Client: What is the target, and where does the binder sit?

Consultant: It is a CbrC family protein from Brevibacillus. The binder, a nanobody, covers a site made mostly of loops and strands. All structures and binding changes here are a computational model's predictions, not observations.

Client: Here is the target: MNNLPIFKYQPNVYNIGVFKKVPVQNCSICNKETDYIYMGPFYSIDEVENVCPWCIYEGTATKQHNGVLQAAVEYKDKLLSMTYDDESNEYMYFMGYDEVEQFEDDKLVELLFRTPGYISWQEPQWLSHCDEFCAFIGYVNKSELSAMKIDLRDEELLTIKKNYGIDTLDQVSEDSGIYLFQCINCGQHRIHIDHT

And the starting nanobody, numbered sequentially rather than by an antibody scheme: QVQLQESGGGLVQAGGSLRLSCAASGRTYILNFMGWFRQAPGKEREFVAAVMWIGGNTYYADSVKGRFTISRDNAKNTVFLQMNSLKPEDTAVYYCAGQRGRYGLGGSSYYTYWGKGTQVTVSS

Backbone model:
Amino acid sequence: MNNLPIFKYQPNVYNIGVFKKVPVQNCSICNKETDYIYMGPFYSIDEVENVCPWCIYEGTATKQHNGVLQAAVEYKDKLLSMTYDDESNEYMYFMGYDEVEQFEDDKLVELLFRTPGYISWQEPQWLSHCDEFCAFIGYVNKSELSAMKIDLRDEELLTIKKNYGIDTLDQVSEDSGIYLFQCINCGQHRIHIDHT
Amino acid sequence: QVQLQESGGGLVQAGGSLRLSCAASGRTYILNFMGWFRQAPGKEREFVAAVMWIGGNTYYADSVKGRFTISRDNAKNTVFLQMNSLKPEDTAVYYCAGQRGRYGLGGSSYYTYWGKGTQVTVSS
């Protein structure tokens, strides 16, 4: 059986299908056989397909294609935003108006270049808590969140009100998907929701 | 190398119902989103509904919310559109669409794979 990498910030990638089991084929990066391919976002000027879990984990895929795996990321109490720059023909990160050209924080490098992103309807956002990136847990609806007995703390409810203009999850449609995160230090859950 | 085939279109009176099916074949494992667009004569193709394959999240255009329901059968790689309370304004060719993109949006330019379409006609 294949030895698969484990992702600190995406522990459920195989169960939720961010890596999908497929007929055996060659990885487009390392040319070795794989029965898993990456289904998540890959931000590059190249069209990139058929990437195995190890080539995501080791950063060889993003290095080969000068690519990144995350869009927006909560970082140091601010938002690290990603945009495509037409003049340089590459994806770039900004903190406010300031371009971030060097990524010296090992955790940030791991998240941007070696951690699978999650599939979303709108542009994804990676959440943080306790000075650490959260782990992406998966896709839930309100019924599933309640069944898991997940109580969002007051600080998270306030953030949700600020970001989405809602006071409680009762205002979220029953059909709406919820992108569920968990703090790896304290276990608090956080959520991201598509704007409608 | 994904092929999409619609079925279930036809003529129906206003207030009636139809169920569309879209079967995917080929390299279906590369799809992140499947959905439906429609195009009336002389109009641009417009988004109707989509389902995100991971997690099962569904998305609808405002004009069809509450009347149309998208669903899927993962074992058969098939997506359905249940259309209730049909109006003459729903008359169009309905296209099944799929994308392997990095995220799903309601714009037709994000979808790579298209069926040939099935006609839905709602008489008044």
């Amino acid at each position: 059986m294949n030895n698969l990498p484990i992702f600190k910030y995406q522990p459920n990638v195989y169960n939720i299908g961010v890596f999908k089991k497929v007929p055996v084929q060659n990885c487009s990066i390392c040319n070795k056989e794989t029965d898993y391919i990456y289904m998540g976002p890959f931000y590059s000027i190249d069209e990139v397909e058929n990437v195995c879990p190890w080539c995501i984990y080791e950063g060889t895929a993003t290095k080969q294609h000068n690519g990144v795996l995350q869009a927006a990321v909560e970082y140091k109490d601010k938002l690290l935003s990603m945009t495509y720059d037409d003049e340089s023909n590459e994806y770039m990160y900004f903190m406010g108006y300031d371009e971030v050209e060097q990524f010296e924080d090992d955790k940030l490098v791991e998240l941007l270049f070696r951690t699978p992103g999650y599939i979303s309807w709108q542009e994804p956002q990676w959440l943080s808590h306790c000075d650490e990136f959260c782990a992406f847990i998966g896709y839930v609806n309100k019924s599933e969140l309640s069944a898991m007995k997940i109580d969002l703390r007051d600080e998270e409810l306030l953030t949700i009100k600020k970001n989405y203009g809602i006071d409680t999850l009762d205002q979220v449609s029953e059909d709406s998907g919820i992108y569920l995160f968990q703090c790896i230090n304290c276990g608090q859950h956080r959520i991201h929701i598509d704007h409608t | 190398q994904v092929q999409l085939q619609e079925s279930g279109g036809g003529l129906v009176q206003a207030g009636g119902s139809l169920r569309l099916s879209c079967a995917a074949s080929g390299r279906t494992y590369i799809l992140n989103f499947m959905g439906w667009f429609r195009q009336a004569p002389g109009k641009e193709r417009e988004f109707v509904a989509a389902v995100m394959w991971i997690g099962g999240n569904t998305y609808y255009a405002d004009s069809v919310k509450g009347r149309f329901t998208i669903s899927r059968d993962n074992a058969k790689n098939t997506v359905f559109l249940q259309m209730n309370s049909l109006k003459p304004e729903d008359t169009a060719v309905y296209y099944c669409a799929g994308q392997r993109g990095r995220y799903g949006l309601g714009g037709s330019s994000y979808y790579t794979y298209w069926g040939k379409g099935t006609q839905v006609t709602v008489s008044s």

The first round is Asn32→Tyr, in CDR1. What happens?

Consultant: Asn32 hydrogen-bonds to the backbone of the target's Met39 and rests against Ile119. With tyrosine, predicted affinity is far lower, and no reliable pose emerges. The ring is probably too large for a spot suited to a short polar group.

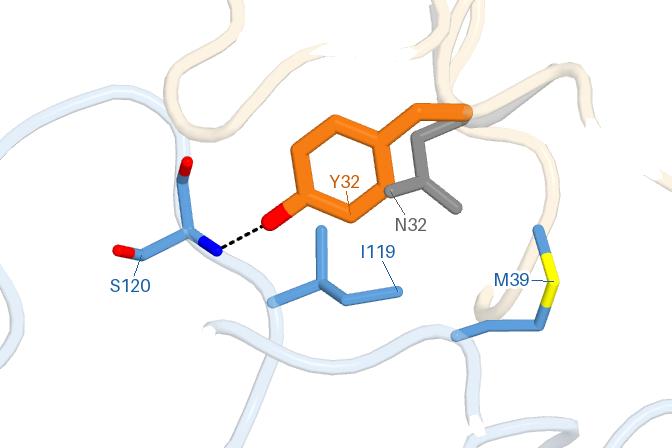
Asn32→Tyr near Met39, Ile119 and Ser120, with the old side chain gray, the new one orange and target residues blue. Dashes in these pictures mark polar contacts in a single prediction; only those that persist from model to model count as bonds in the text.

Client: What about Met52→Glu with Thr58→Ile, in CDR2?

Consultant: Met52 lies against the target's Ile119, Ser120 and Tyr139, while Thr58 grazes Asp175. The pair scores far below the starting design, and its placement is uncertain. Burying a charge in that largely nonpolar patch could be costly, but neither mutation is tested alone.

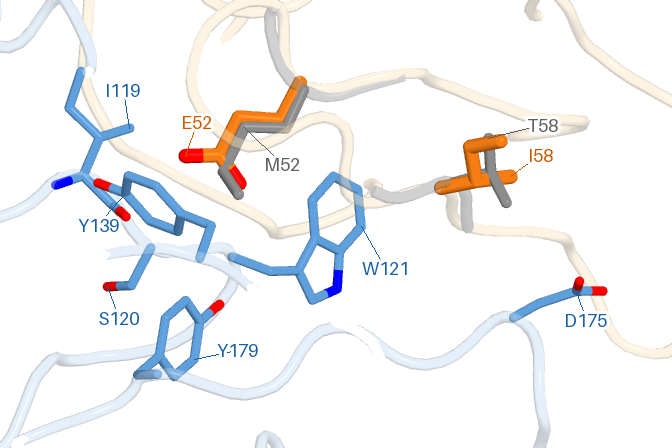
Met52→Glu and Thr58→Ile, laid onto the earlier pose, near target Ile119, Ser120, Tyr139 and Asp175.

Client: And Asn57→Gly?

Consultant: Asn57 leans on the target's Gly177. Predicted affinity is about unchanged, so the starting design stays. Glycine only brushes Trp121 and Asp175 on the target, suggesting that the asparagine contributes little.

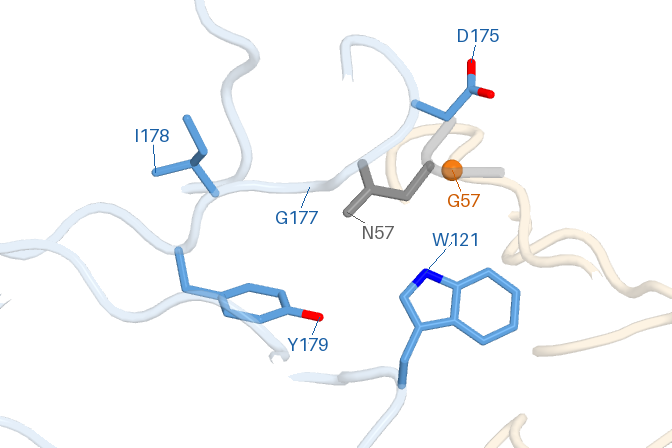
Asn57→Gly beside target Trp121, Asp175 and Gly177.

Client: How does Ile54→Lys with Gly106→Tyr fare?

Consultant: Ile54 contacts the target's Gly17, Ile119 and Tyr139, and Gly106 in CDR3 just reaches Trp121. Together they are predicted to destabilize the complex severely, leaving no dependable pose. Either charge in a hydrophobic spot or crowding by the new ring might be responsible.

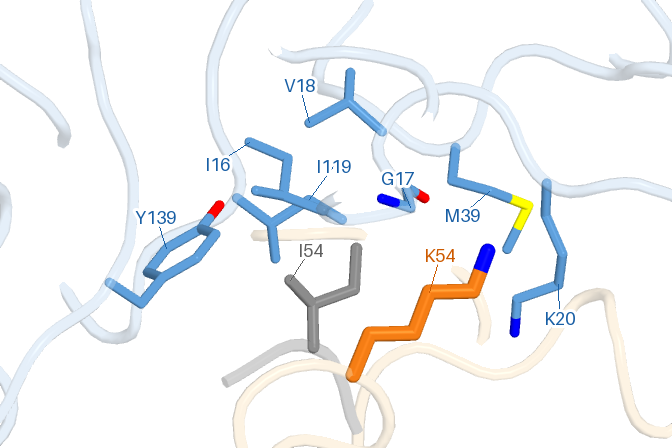
Ile54→Lys, laid onto the earlier pose, near target Gly17, Ile119 and Tyr139.

Client: What does Asn57→His do?

Consultant: It replaces the same asparagine beside the target's Gly177. This design scores above the start and becomes the best design so far. Histidine packs against target Tyr139, Gly177 and Ile178 and hydrogen-bonds to the Val140 backbone. A polar ring seems to reach surface that both asparagine and glycine leave unused.

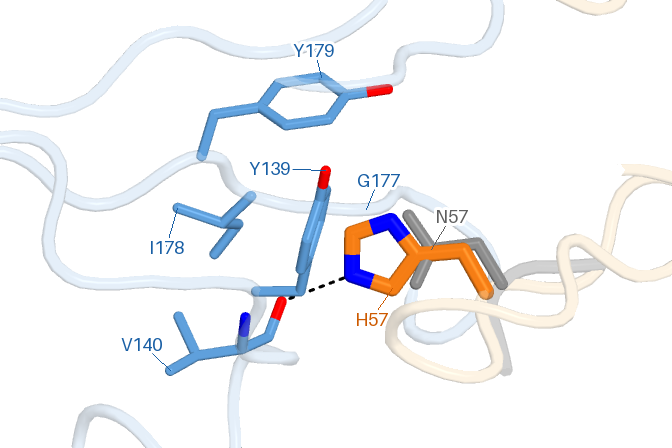
Asn57→His among target Tyr139, Val140, Gly177 and Ile178.

Client: With His57 in place, what about Phe33→Glu and Ala50→Phe?

Consultant: Both original residues touch the target's Trp121, and Phe33 also meets Ile119. The variant is far inferior by the score and cannot be placed with confidence. Glutamate may spoil the hydrophobic contact, or the new phenylalanine may crowd the tryptophan; their effects cannot be separated.

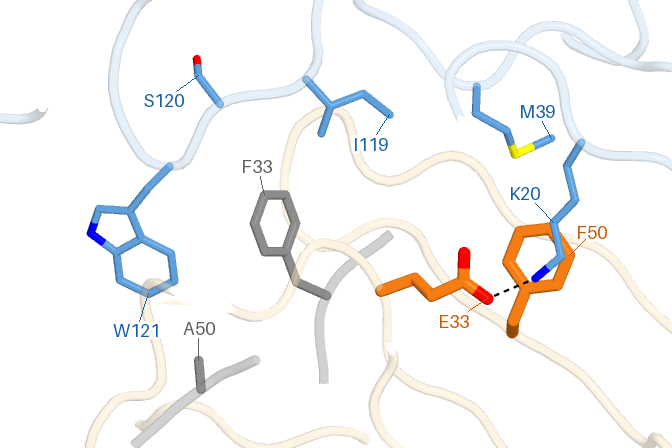
Phe33→Glu and Ala50→Phe near target Ile119, Ser120 and Trp121.

Client: And Gly55→Arg with Gly106→Glu?

Consultant: These glycines skim the target's Tyr139 and Trp121, respectively. The combination is predicted to diminish binding greatly, with no trustworthy pose. One or both positions may lack room for a long, charged side chain.

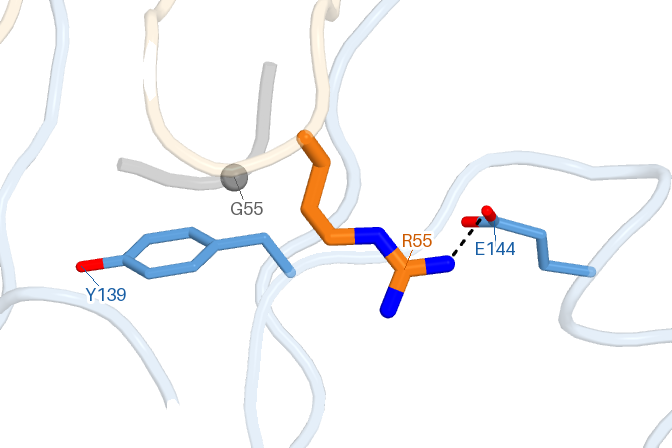
Gly55→Arg near target Tyr139 and Glu144.

Client: What happens with Arg100→Trp, in CDR3?

Consultant: In the best design so far, Arg100 hydrogen-bonds to the backbone of the target's Tyr38; in the starting design it forms a salt bridge with Glu49. Predicted affinity is much lower with tryptophan, and the pose is unresolved. A rigid, neutral ring probably cannot replace a flexible positive group near that acid.

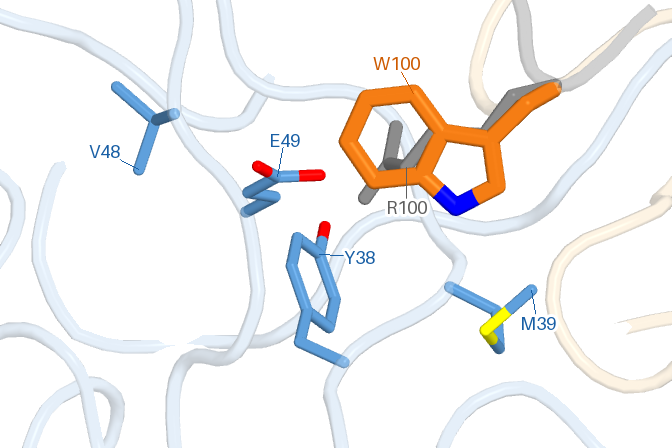
Arg100→Trp near target Tyr38, Val48 and Glu49.

Client: How about Leu105→Gly?

Consultant: Leu105 rests on the target's Gln122. The mutation is predicted to boost binding and is carried forward. Gly105 makes a backbone-to-backbone hydrogen bond with target Trp121, so shedding the side chain may let CDR3 settle closer.

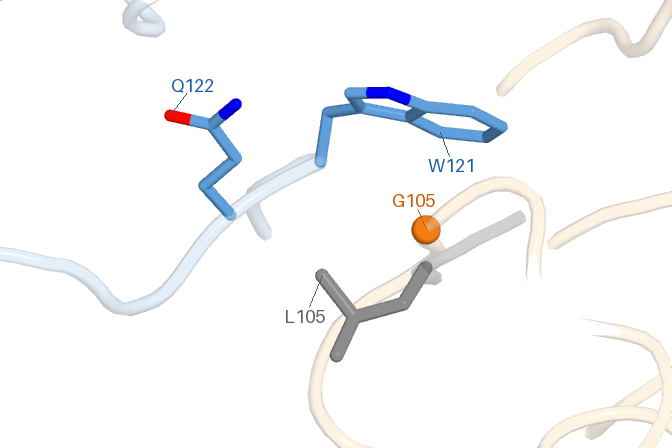
Leu105→Gly beside target Trp121 and Gln122.

Client: And Phe33→Ile?

Consultant: Phe33 spans the target's Ile119 and Trp121. The variant scores below the best design so far. Isoleucine keeps only the Trp121 contact, and the binder's Gly104 loses its backbone hydrogen bond to target Ser120. Hydrophobicity alone seems insufficient; the ring's breadth probably matters.

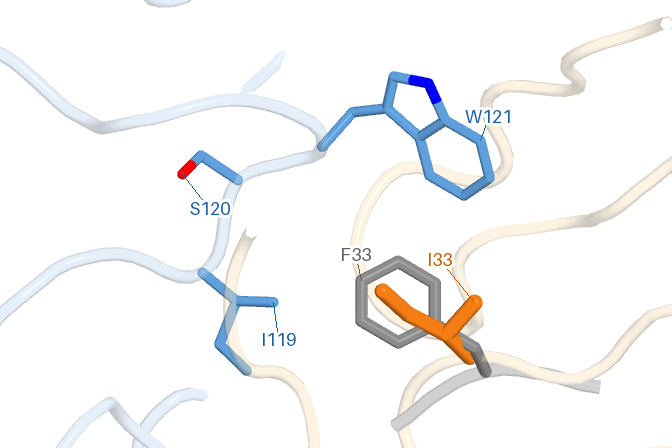
Phe33→Ile beside target Ile119, Ser120 and Trp121.

Client: What does Leu31→Arg do in CDR1?

Consultant: Leu31 makes only glancing contact with the target's Lys20 and Met39. Arginine is predicted to destabilize the complex greatly. It does pack on Met39, hydrogen-bond to the target backbone at Gly40 and Val48, and form a salt bridge with Glu49. However, the binder's Asn32 loses its bond to Met39, and its Tyr29 and Arg102 lose some packing. The new contacts may come at the cost of displacing established ones.

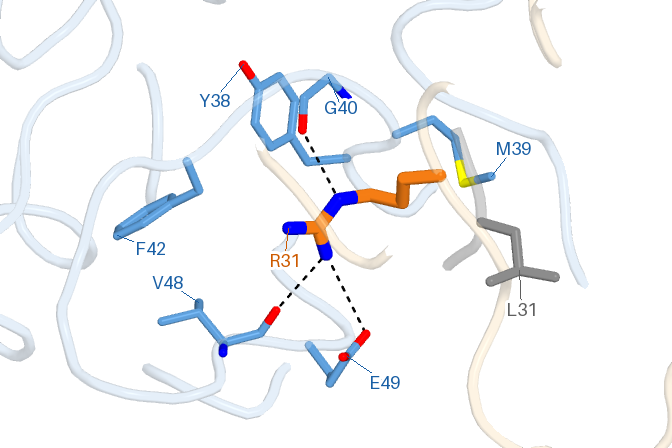
Leu31→Arg near target Met39, Gly40, Val48 and Glu49, with the old binder laid onto the new pose.

Client: And Tyr29→Thr?

Consultant: Tyr29 covers the target's Lys20, Val22, Pro23 and Ile37, hydrogen-bonding to Gln25 and, through its own backbone, to Lys20. Predicted affinity is lower with threonine. Of those contacts only Val22 remains, so a small side chain apparently cannot cover this broad patch.

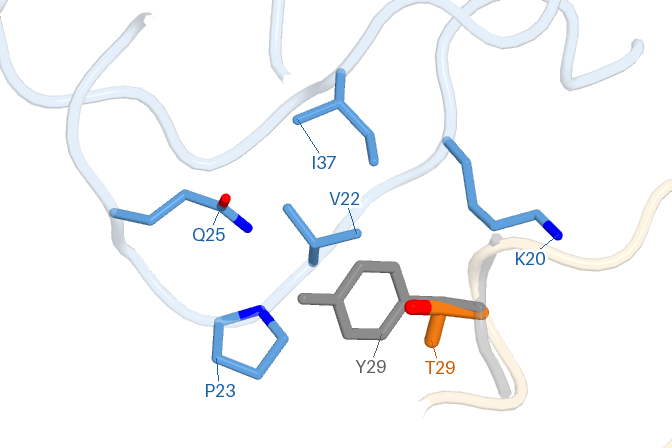
Tyr29→Thr among target Lys20, Val22, Pro23, Gln25 and Ile37.

Client: What about Ile54→Thr?

Consultant: Ile54 now touches the target's Ile16, Gly17, Val18, Ile119 and Tyr139. The variant scores about level with the best design so far and is not kept. Threonine retains Ile16, Gly17 and Tyr139. Its similar branched shape may suffice, and new contacts from the binder's Leu31 and Tyr103 may offset the losses.

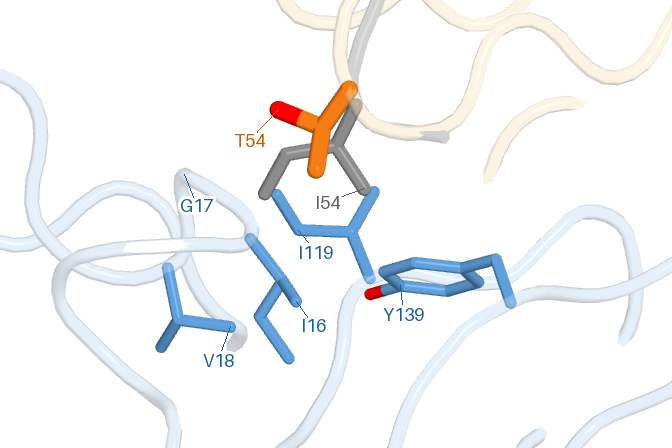
Ile54→Thr among target Ile16, Gly17, Val18, Ile119 and Tyr139.

Client: How does Arg102→Gly turn out?

Consultant: Arg102 lies along the target's Pro41 and Tyr43 and hydrogen-bonds to Tyr91. The glycine design is superior by the score and becomes the best design so far. Gly102 forms a backbone-to-backbone hydrogen bond with target Ser120. The binder's Arg100 regains its salt bridge to Glu49, and its Tyr103 gains packing on Tyr43 and Pro124. Removing bulk probably lets the loop seat better.

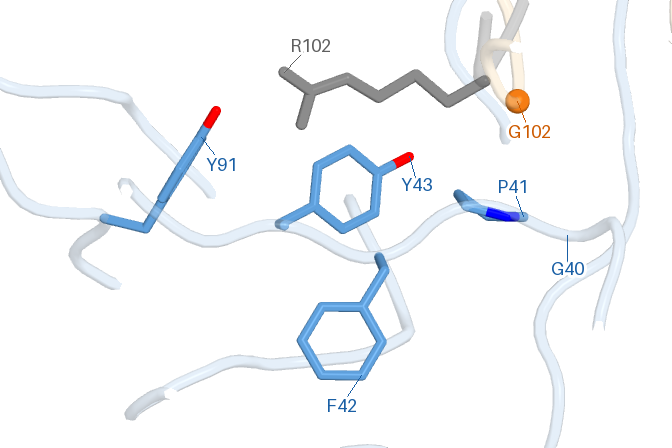
Arg102→Gly near target Pro41, Tyr43 and Tyr91.

Client: And Gly55→Ser with Tyr103→Ile?

Consultant: Gly55 has only faint contact with the target's Tyr139, while Tyr103 touches Tyr43, Gln122, Glu123 and Pro124. The pair is predicted to stabilize the complex, and both are kept. Ser55 now packs against Tyr139. Ile103 holds the tyrosine's contacts except Glu123, and the binder's Arg100 loses a salt bridge to target Glu47. A snugger fit at either mutated position could explain the gain, but neither can be credited alone.

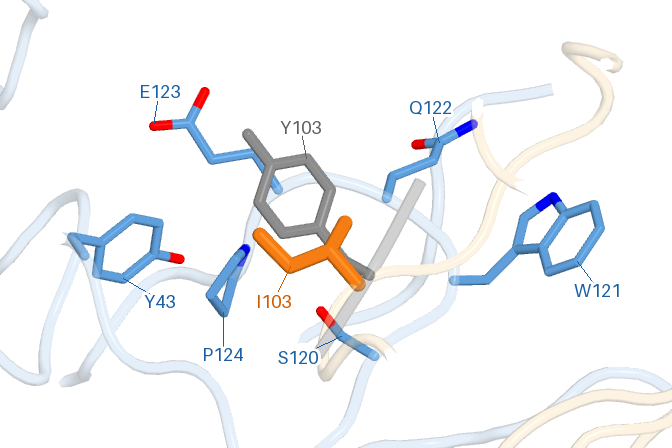
Tyr103→Ile among target Tyr43, Gln122, Glu123 and Pro124.

Client: What about Gly102→Val?

Consultant: Gly102 pairs its backbone with that of the target's Ser120. Valine is predicted to diminish binding. It keeps that hydrogen bond and adds packing on target Gly40 and Pro41, so the contacts do not explain the drop. Since glycine scores above both arginine and valine here, the loop may need its flexibility.

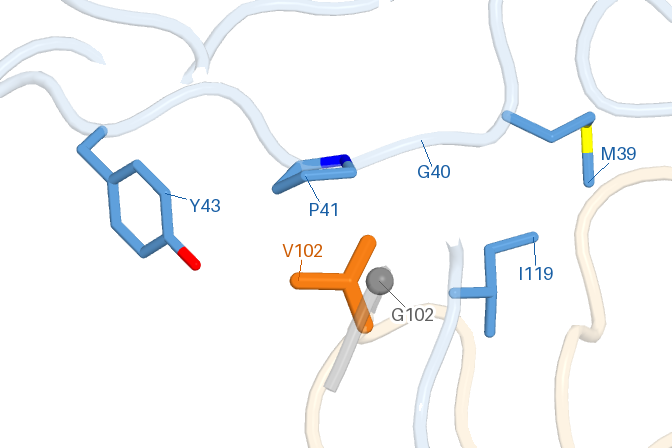
Gly102→Val near target Gly40, Pro41 and Tyr43.

Client: Which design is best overall?

Consultant: The one carrying Gly55→Ser, Asn57→His, Arg102→Gly, Tyr103→Ile and Leu105→Gly. Its predicted affinity is far higher than the starting design's, and its interface is modelled with confidence: QVQLQESGGGLVQAGGSLRLSCAASGRTYILNFMGWFRQAPGKEREFVAAVMWISGHTYYADSVKGRFTISRDNAKNTVFLQMNSLKPEDTAVYYCAGQRGGIGGGGSSYYTYWGKGTQVTVSS

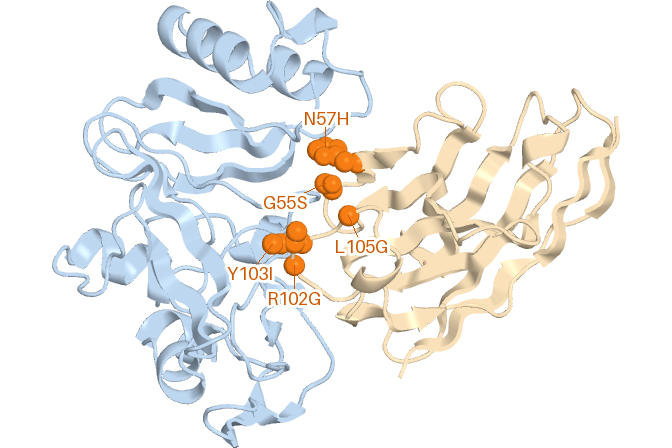
The whole final complex, with the target pale blue, the binder pale orange and side chains that differ from the start as orange spheres.

Client: So what does this target want from a binder?

Consultant: The predictions favor a hydrophobic cradle for the target's Ile119 and Trp121, built from the binder's Phe33, Phe47, Ala50, Met52 and Tyr59, with phenylalanine preferred to isoleucine at 33. In CDR3 they favor glycines at 102 and 105, which join Gly104 in hydrogen-bonding to the backbone of target Ser120 and Trp121.

Around that core, they favor a broad aromatic at binder position 29, a short hydrogen-bonding side chain at 32, isoleucine or threonine at 54, histidine at 57 reaching target Tyr139 and Val140, and arginine at 100 facing target Glu49. The binder's Ser55 and Ile103 are supported only as a pair.

They argue against bulky rings at 32 and 100, arginine at 31, and arginine or valine at 102. Charges in the hydrophobic core and large residues at 106 also look risky, though that evidence comes only from paired mutations.